# A minibinder for phosphoribosylglycinamide formyltransferase 1

The binder covers a surface of loops and short helical stretches on bacterial phosphoribosylglycinamide formyltransferase 1, where charged side chains lie among aromatic and aliphatic ones. All structures and binding effects described here come from computation, and none is a laboratory measurement.

Target sequence: MNILLLGSKCNNLYSFLKSSGNSVVFYENRIDIHSPILINIDFIVSYGYRYMIPPSIIEKFNNKIINLHISYLPWNKGADPNLWSFLEDTPKGVTIHYVNNGLDTGDIITQSEVPYKENDTLKTSYDRLCQEIERLFIENWKFIYSGKVMRKPQPSGGSYHRLKDKKIYLHLLTNGWNTSVKDIIGIAKMNG

Starting binder, 63 residues: MLPTQTPEHDDQAMFLYFIKGYSIATVARLFNEQFGDEIDFTEENARDFIELLKGDDDDEIRE

Modelled complex:
Amino acid sequence: MNILLLGSKCNNLYSFLKSSGNSVVFYENRIDIHSPILINIDFIVSYGYRYMIPPSIIEKFNNKIINLHISYLPWNKGADPNLWSFLEDTPKGVTIHYVNNGLDTGDIITQSEVPYKENDTLKTSYDRLCQEIERLFIENWKFIYSGKVMRKPQPSGGSYHRLKDKKIYLHLLTNGWNTSVKDIIGIAKMNG
Amino acid sequence: MLPTQTPEHDDQAMFLYFIKGYSIATVARLFNEQFGDEIDFTEENARDFIELLKGDDDDEIRE
Repeated sequence: MNILLLGSKCNNLYSFLKSSGNSVVFYENRIDIHSPILINIDFIVSYGYRYMIPPSIIEKFNNKIINLHISYLPWNKGADPNLWSFLEDTPKGVTIHYVNNGLDTGDIITQSEVPYKENDTLKTSYDRLCQEIERLFIENWKFIYSGKVMRKPQPSGGSYHRLKDKKIYLHLLTNGWNTSVKDIIGIAKMNG
Repeated sequence: MLPTQTPEHDDQAMFLYFIKGYSIATVARLFNEQFGDEIDFTEENARDFIELLKGDDDDEIRE
């Protein structure tokens, strides 16, 4: 198949998909229905892609677009799922889901819980989530592209965040992503 | 054009600008001292990124 990897270049996924007999192209910029990168693409895998996929593309690909998201959906839809899972002390894990017109709201293909470790920083937790979502994708890819998955409607609720929502908490990141997660866990919970 | 590829890059640029209060030129310089081996963050890229966060052209970010 001809596969488009939307998002940051990931050598682990690229190598896996190439070794499975696919043609693979990376792209990280905005796309629209007229983008030449879409010519002859059979399947789109979104992982760390920074932009919404336009509805016209979602309609064209009709269940051939999945997203690899580093939260346990329906918690932490949108931006910075690793950070918000600590700030709001929510379930932690990774999710593979179909892309619909909503942000991280499509039907769930599979999930995996990823507990944090006592000595985690934001960086070590983020890296563990990335390792697990990539492993989960590799394990399930043959079922996904062949349509042999049991898709589930995503439950309502959970949480959602925009990129700018973290501005009021940035001061807590005194060592950037070397900041210990236990210094920030639960600080943004609604305690009334 | 957003040059950053990871949420860590976004957080550092935001911290330097909104928390430390540095100029755009200083943000770009300090960012490149920390991440220059990973990504080239120009003064123009820093300006574009900060303007996006002010809500002038707000695209939803998936990660």

Each step makes one or more replacements in the running best and is compared with it. The running best begins as the starting binder, which has no reliably modelled position on the target.

Step 1. What does Arg62Ser do near the end of the binder's C-terminal tail? Without a dependable pose, Arg62 has no assigned partners. Prediction: affinity falls, and the starting binder stays. The variant cannot be placed reliably either, so no contact explains the loss.

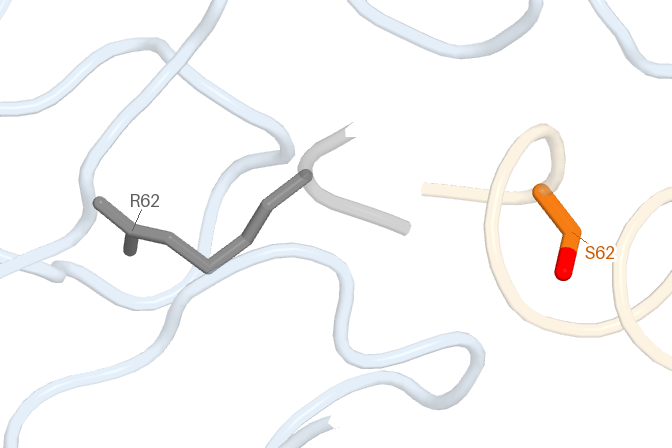
Arg62Ser, with the old binder laid onto the new pose: the old side chain is gray and the new one orange, while target residues, blue in close-ups, are too distant to draw. Throughout, dashed lines are the polar contacts of just the one model drawn; some don't hold up in repeat predictions, and the text doesn't count them.

Step 2. How do Glu60Val and Glu63Tyr, which remove two acidic side chains from the tail, affect binding? Neither glutamate has known contacts. Prediction: affinity is about the same, and the pair is set aside. Val60 rests against target Tyr51 and Tyr63 against target Gly48, but these contacts bring no net benefit.

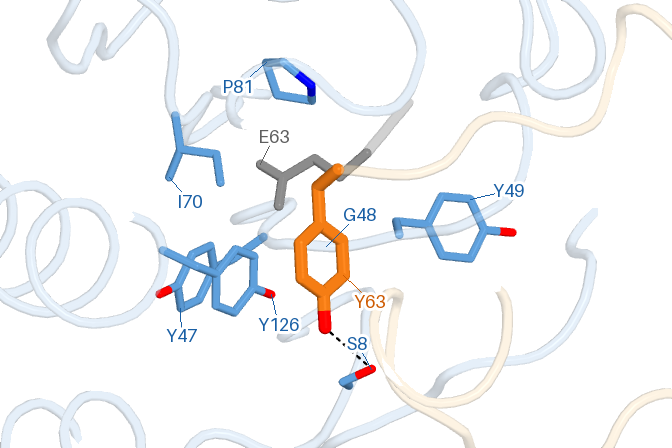
Glu63Tyr, with target residues including Tyr47, Gly48 and Tyr49.

Step 3. What follows from Ile19Met, which puts a longer, more flexible side chain in the binder's first helix? The partners of Ile19 are undefined. Prediction: affinity hardly moves, so isoleucine stays. The binder still lacks a trustworthy pose, leaving no contacts to interpret.

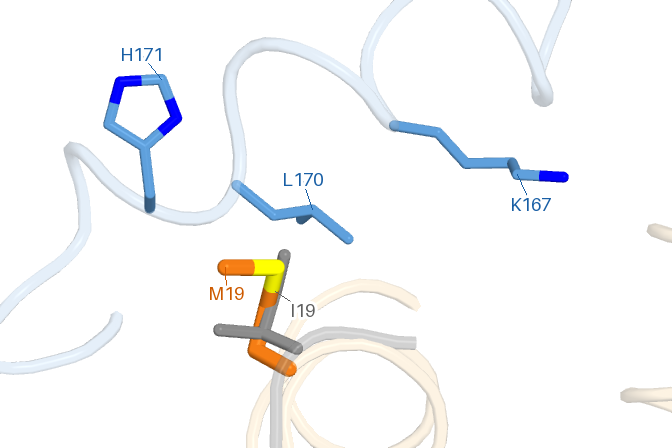
Ile19Met beside target Lys167, Leu170 and His171.

Step 4. Does Leu53Ile, a shift of one methyl branch in the binder's third helix, matter? Leu53 has no established contacts. Prediction: affinity rises, and this variant becomes the running best. The binder now takes a defined position, with Ile53 against target Leu163 and Lys167. Its shape may better fit the nonpolar surface of the leucine and the lysine's hydrocarbon stem.

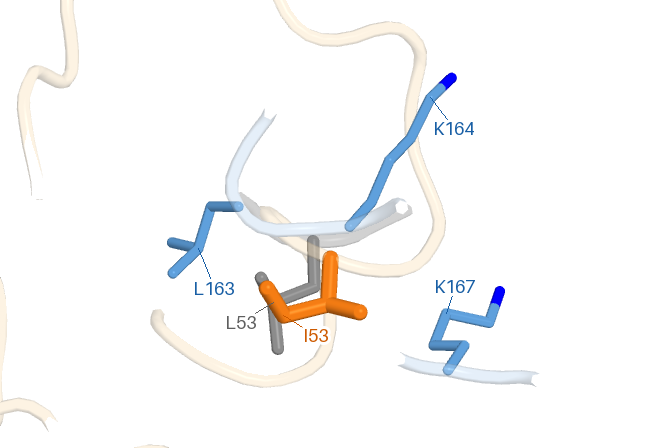
Leu53Ile with target Leu163, Lys164 and Lys167.

Step 5. What happens when Phe15Ile and Ile19Val shrink two side chains in the first helix? Phe15 lies against target Thr174, and Ile19 against target Leu170 and His171. Prediction: affinity rises, and both replacements are carried forward. Ile15 meets target Leu170 and Leu173, while Val19 keeps its predecessor's partners. The backbone of binder Gly55 gains a hydrogen bond to target Lys164, and binder Asp11 leaves target Leu173. Compact branched groups may seat the helix better on the leucines, though neither replacement can be credited alone.

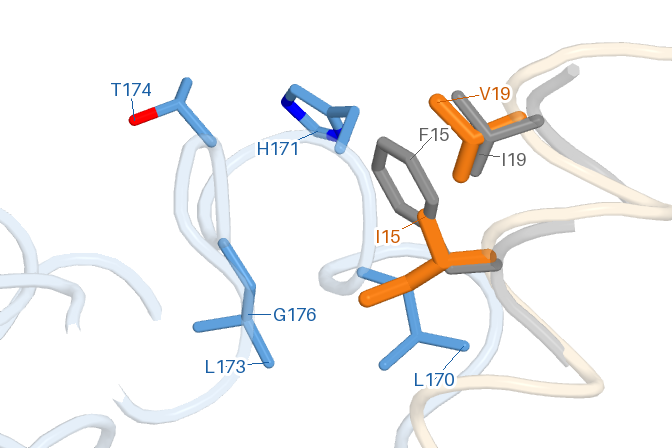
Phe15Ile and Ile19Val near target Leu170, His171, Leu173 and Thr174.

Step 6. How does the first helix respond to Met14Ala? Met14 lies across target Lys166, Lys167 and Leu170. Prediction: affinity falls sharply, so methionine is kept. Ala14 only grazes target Leu170, and binder Leu2, Thr4 and Gly55 lose backbone hydrogen bonds to target Tyr51, Arg50 and Lys164, respectively. A methyl group is probably too short to fill the space methionine occupies.

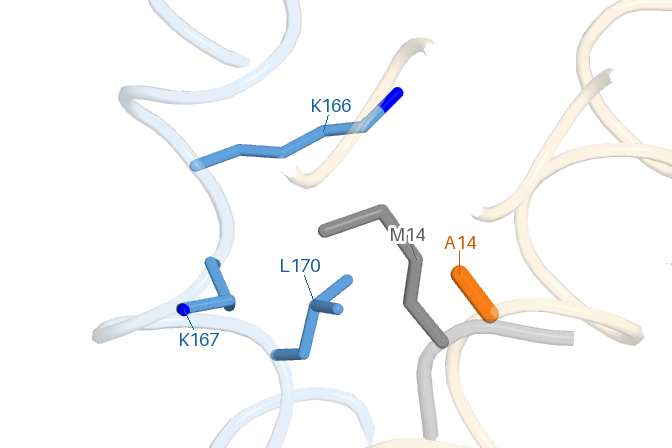
Met14Ala among target Lys166, Lys167 and Leu170.

Step 7. What is the effect of Arg62Asn in the tail? Arg62 forms a salt bridge with target Asp104, makes backbone-to-backbone hydrogen bonds with target Arg50 and Ala79, and lies against target Arg50, Tyr51, Met52 and Leu103. Prediction: affinity is essentially unchanged, and the running best stands. Asn62 holds no lasting contact with the target, so the contacts do not explain why the change costs so little.

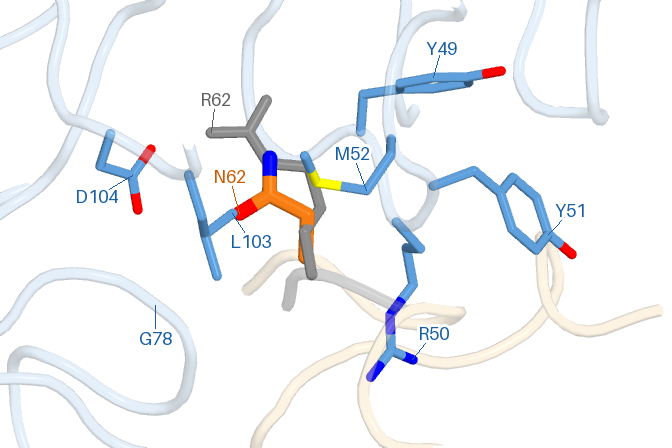
Arg62Asn with target residues including Arg50, Tyr51, Leu103 and Asp104.

Step 8. What does Thr4Asn do in the binder's N-terminal loop? Thr4 hydrogen-bonds to target Arg50 through both backbone and side chain. Prediction: affinity rises, and Asn4 joins the running best. Asn4 itself only brushes target Glu28, but binder Met1 now meets target Arg50, and binder Pro3 meets target Glu28 and Asn29. Binder Leu2 gives up its contacts with target Arg50 and Tyr51. The benefit may come from a rearranged loop, since asparagine allows backbone shapes that threonine disfavors.

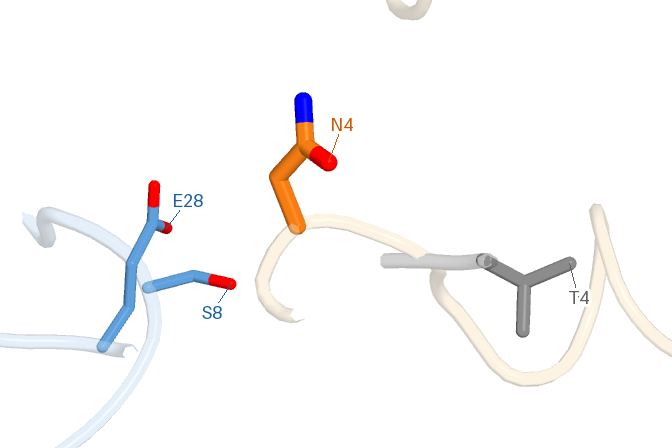
Thr4Asn near target Ser8 and Glu28, with the old binder laid onto the new pose.

Step 9. How do Met14Phe and Arg62Val fare together? In the first helix, Met14 touches target Lys166, Lys167 and Leu170; in the tail, Arg62 engages target Tyr49 through Met52, Leu103 and Asp104. Prediction: affinity falls steeply, and neither is kept. The binder can no longer be placed reliably. A rigid ring may fit poorly where methionine can bend, but valine could also contribute.

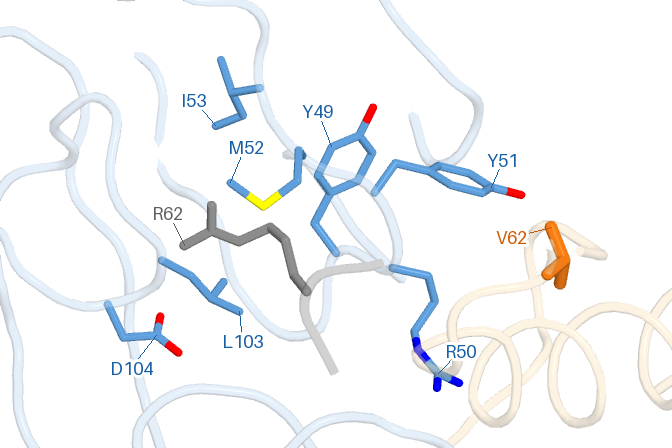
Arg62Val near target Arg50, Tyr51, Met52 and Asp104, with the variant laid onto the earlier design's pose.

Step 10. What comes of Gln5Ile and Glu63Val, one in each terminal loop? Both original residues hydrogen-bond through their backbones to target Arg50. Prediction: a large fall in affinity leaves the running best in place. Both bonds disappear: Ile5 skims target Ser8 and Arg50, while Val63 leans on target Arg50 and Leu163. Binder Met1 and Pro3 lose contacts, although binder Pro7 reaches target Tyr126 and binder Ile53 reaches target Lys167. The branched side chains may pull the loops out of their hydrogen-bonding shapes.

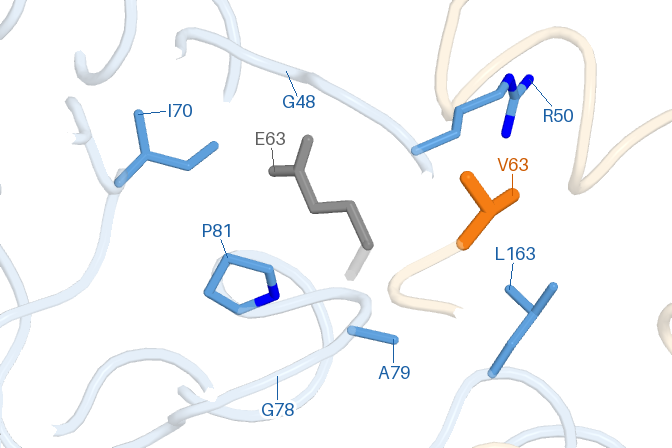
Glu63Val with target residues including Arg50, Ala79 and Leu163.

Step 11. How do Pro3Tyr and Ile61Ala change things in the same two loops? Pro3 sits against target Glu28, Asn29 and Tyr51, and Ile61 also touches that tyrosine. Prediction: affinity falls a long way, and the pair is dropped. Tyr3 keeps only target Glu28, and Ala61 has no stable partner. Binder Met1 and Gly55 lose their backbone hydrogen bonds, and binder Arg62 leaves target Tyr49. Reduced packing around target Tyr51 is a plausible cause, with each replacement's share unknown.

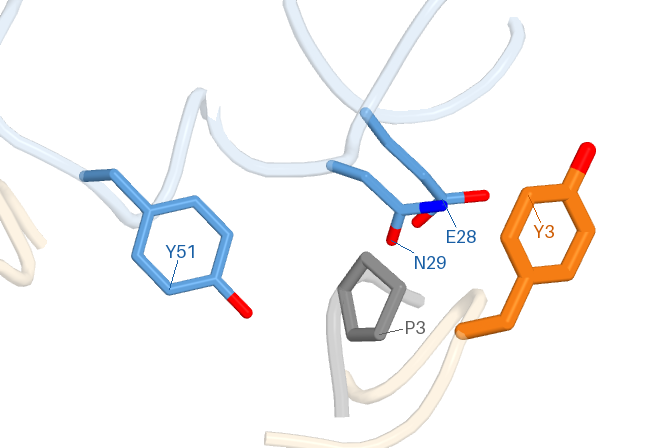
Pro3Tyr beside target Glu28, Asn29 and Tyr51.

Step 12. What does Asp10Tyr do in the first helix? Asp10 makes a salt bridge with target Arg50 but also sits near the like charge of target Asp80. Prediction: affinity falls heavily, so aspartate remains. No dependable pose is found for the variant. The salt bridge probably outweighs the nearby repulsion, and tyrosine may also be too bulky here.

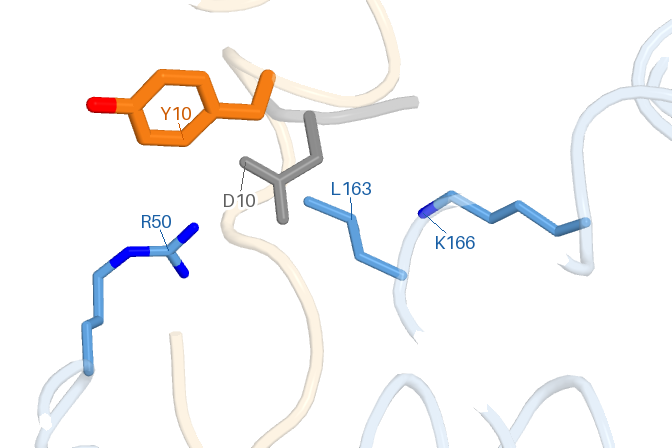
Asp10Tyr with target Arg50, Leu163 and Lys166.

Step 13. What results from Asn4Ile and Glu63Lys in the terminal loops? Asn4 lightly touches target Glu28, and the backbone of Glu63 bonds to target Arg50. Prediction: there is a steep fall in affinity, and neither is adopted. Ile4 settles against target Glu28, while Lys63 loses the hydrogen bond and only skirts the target loops around Arg50 and Ala79. Binder Met1 loses target Arg50 and Tyr51, and binder Pro3 loses target Glu28. A positive charge near target Arg50, a displaced N-terminal loop, or both could be responsible.

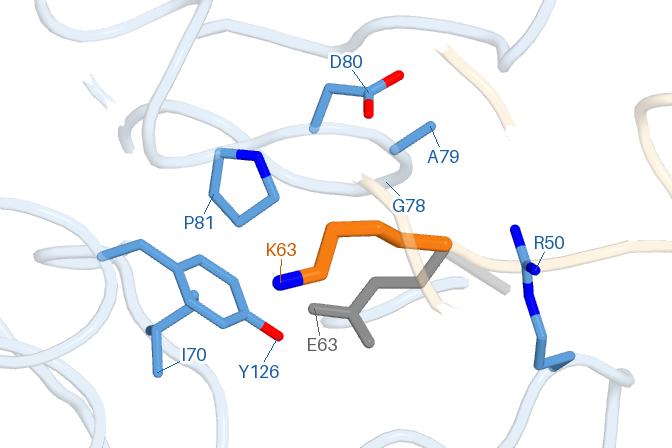
Glu63Lys with target residues including Arg50, Gly78, Ala79 and Asp80.

Step 14. How does the tail take Glu60Lys and Arg62Lys? Glu60 has a salt bridge with target Arg30 and a backbone bond with target Met52. Arg62 pairs with target Asp104 and lies along target Tyr49 through Met52 and Leu103. Prediction: affinity holds roughly level, and the running best is retained. Both salt bridges vanish, and Lys60 makes only glancing contacts. Lys62 keeps the backbone bond to target Arg50 and most of the packing, adding hydrogen bonds to target Ser46 and Asn67 that may offset the losses.

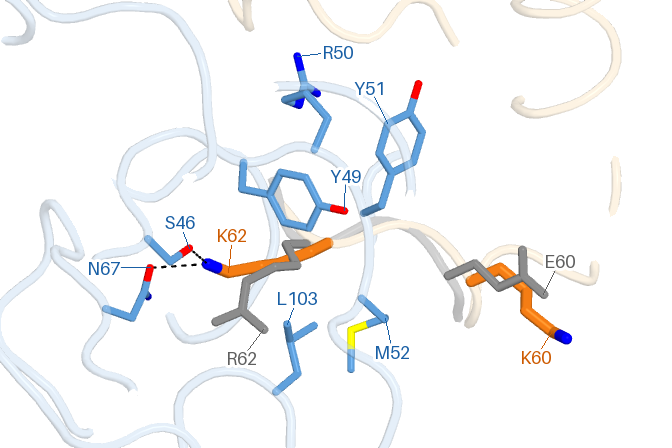
Arg62Lys and Glu60Lys with target residues including Ser46, Arg50, Met52 and Asn67.

Step 15. What happens with Phe18Gln in the first helix? The ring of Phe18 rests on target Lys167. Prediction: affinity falls sharply, and phenylalanine stays. The variant has no well-defined position on the target. A polar amide is probably a poor substitute for a broad nonpolar face against the lysine's stem.

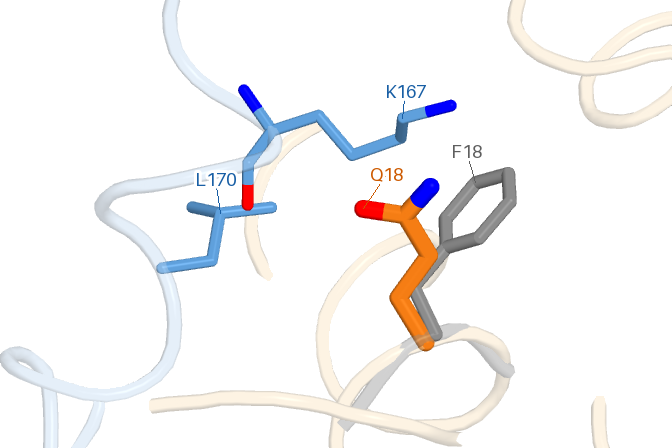
Phe18Gln near target Lys167 and Leu170, with the variant laid onto the earlier design's pose.

Step 16. Do Asn4Gln and Glu63Asp, which alter side-chain length in the terminal loops, matter? Asn4 grazes target Glu28, and Glu63 bonds through its backbone to target Arg50. Prediction: affinity shows little change, so the pair is not carried forward. Gln4 grazes the same glutamate. Asp63 forms a salt bridge with target Arg50, touches target Ala79 and hydrogen-bonds to the backbone of target Asp80. Repulsion from that aspartate, and lost contact between binder Arg62 and target Tyr49, may cancel these gains.

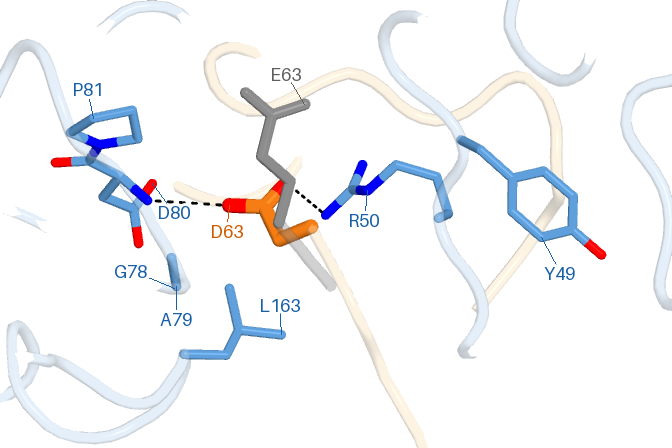
Glu63Asp with target residues including Arg50, Ala79 and Asp80.

Step 17. What is the effect of Glu8Leu near the start of the first helix? Glu8 forms a salt bridge with target Lys123 and lies against target Trp177. Prediction: affinity falls greatly, and glutamate is kept. Leu8 still touches the tryptophan but cannot pair with the lysine, which likely accounts for much of the loss. The N-terminal loop also changes partners: binder Asn4 gains a backbone bond to target Glu28, while binder Met1 and Pro3 lose contacts.

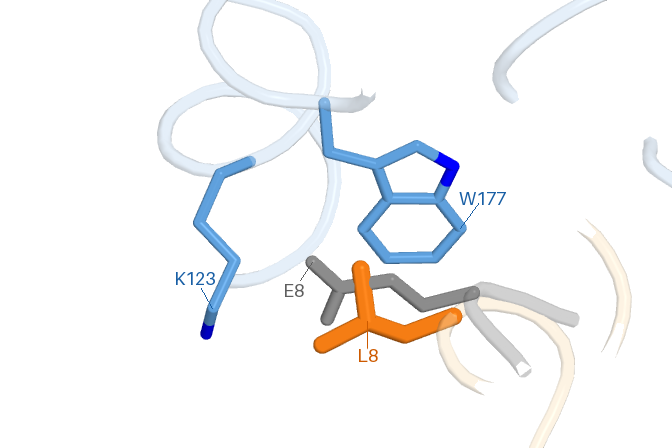
Glu8Leu beside target Lys123 and Trp177.

The best design in the series is that of step 8, carrying Thr4Asn, Phe15Ile, Ile19Val and Leu53Ile. Its predicted affinity is far above that of the starting binder, and its interface is modelled with confidence.

Final sequence: MLPNQTPEHDDQAMILYFVKGYSIATVARLFNEQFGDEIDFTEENARDFIELIKGDDDDEIRE

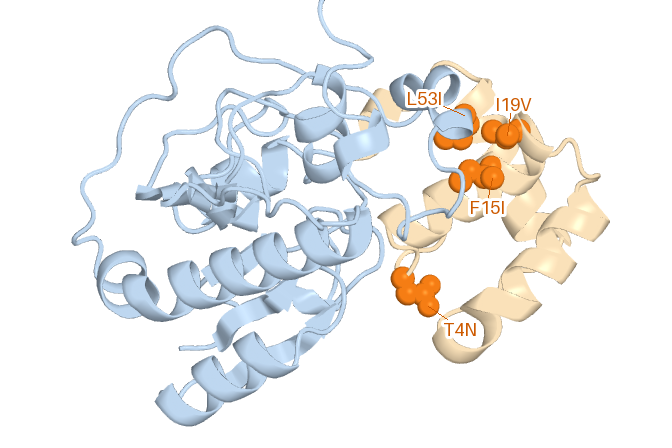
The whole final complex, with the target pale blue, the binder pale orange and side chains that differ from the start shown as orange spheres.

Against this target, the predictions favor a first helix with an acidic beginning and a nonpolar face. Binder Glu8, Asp10 and Asp11 pair with target Lys123, Arg50 and Lys166, respectively. Flexible Met14, aromatic Phe18 and the compact pair Ile15 and Val19 cover the target from Lys166 to Leu173. From the third helix, branched Ile53 meets target Leu163 and Lys164.

The predictions also favor terminal loops that offer backbone hydrogen bonds to target Arg50 and pack around target Tyr51, as with binder Pro3, Asn4, Gln5 and Ile61. Binder position 62 accepts asparagine or, alongside Lys60, lysine, so a rich set of contacts need not make a residue essential. The changes to avoid are shrinking Met14 to alanine, making Phe18 polar, and trading Glu8 or Asp10 for hydrophobic residues. Phenylalanine at binder position 14, tyrosine at 3, isoleucine at 4 or 5, alanine at 61, and valine or lysine at 63 also warrant caution, as does valine at 62, although their predicted losses come only from paired replacements.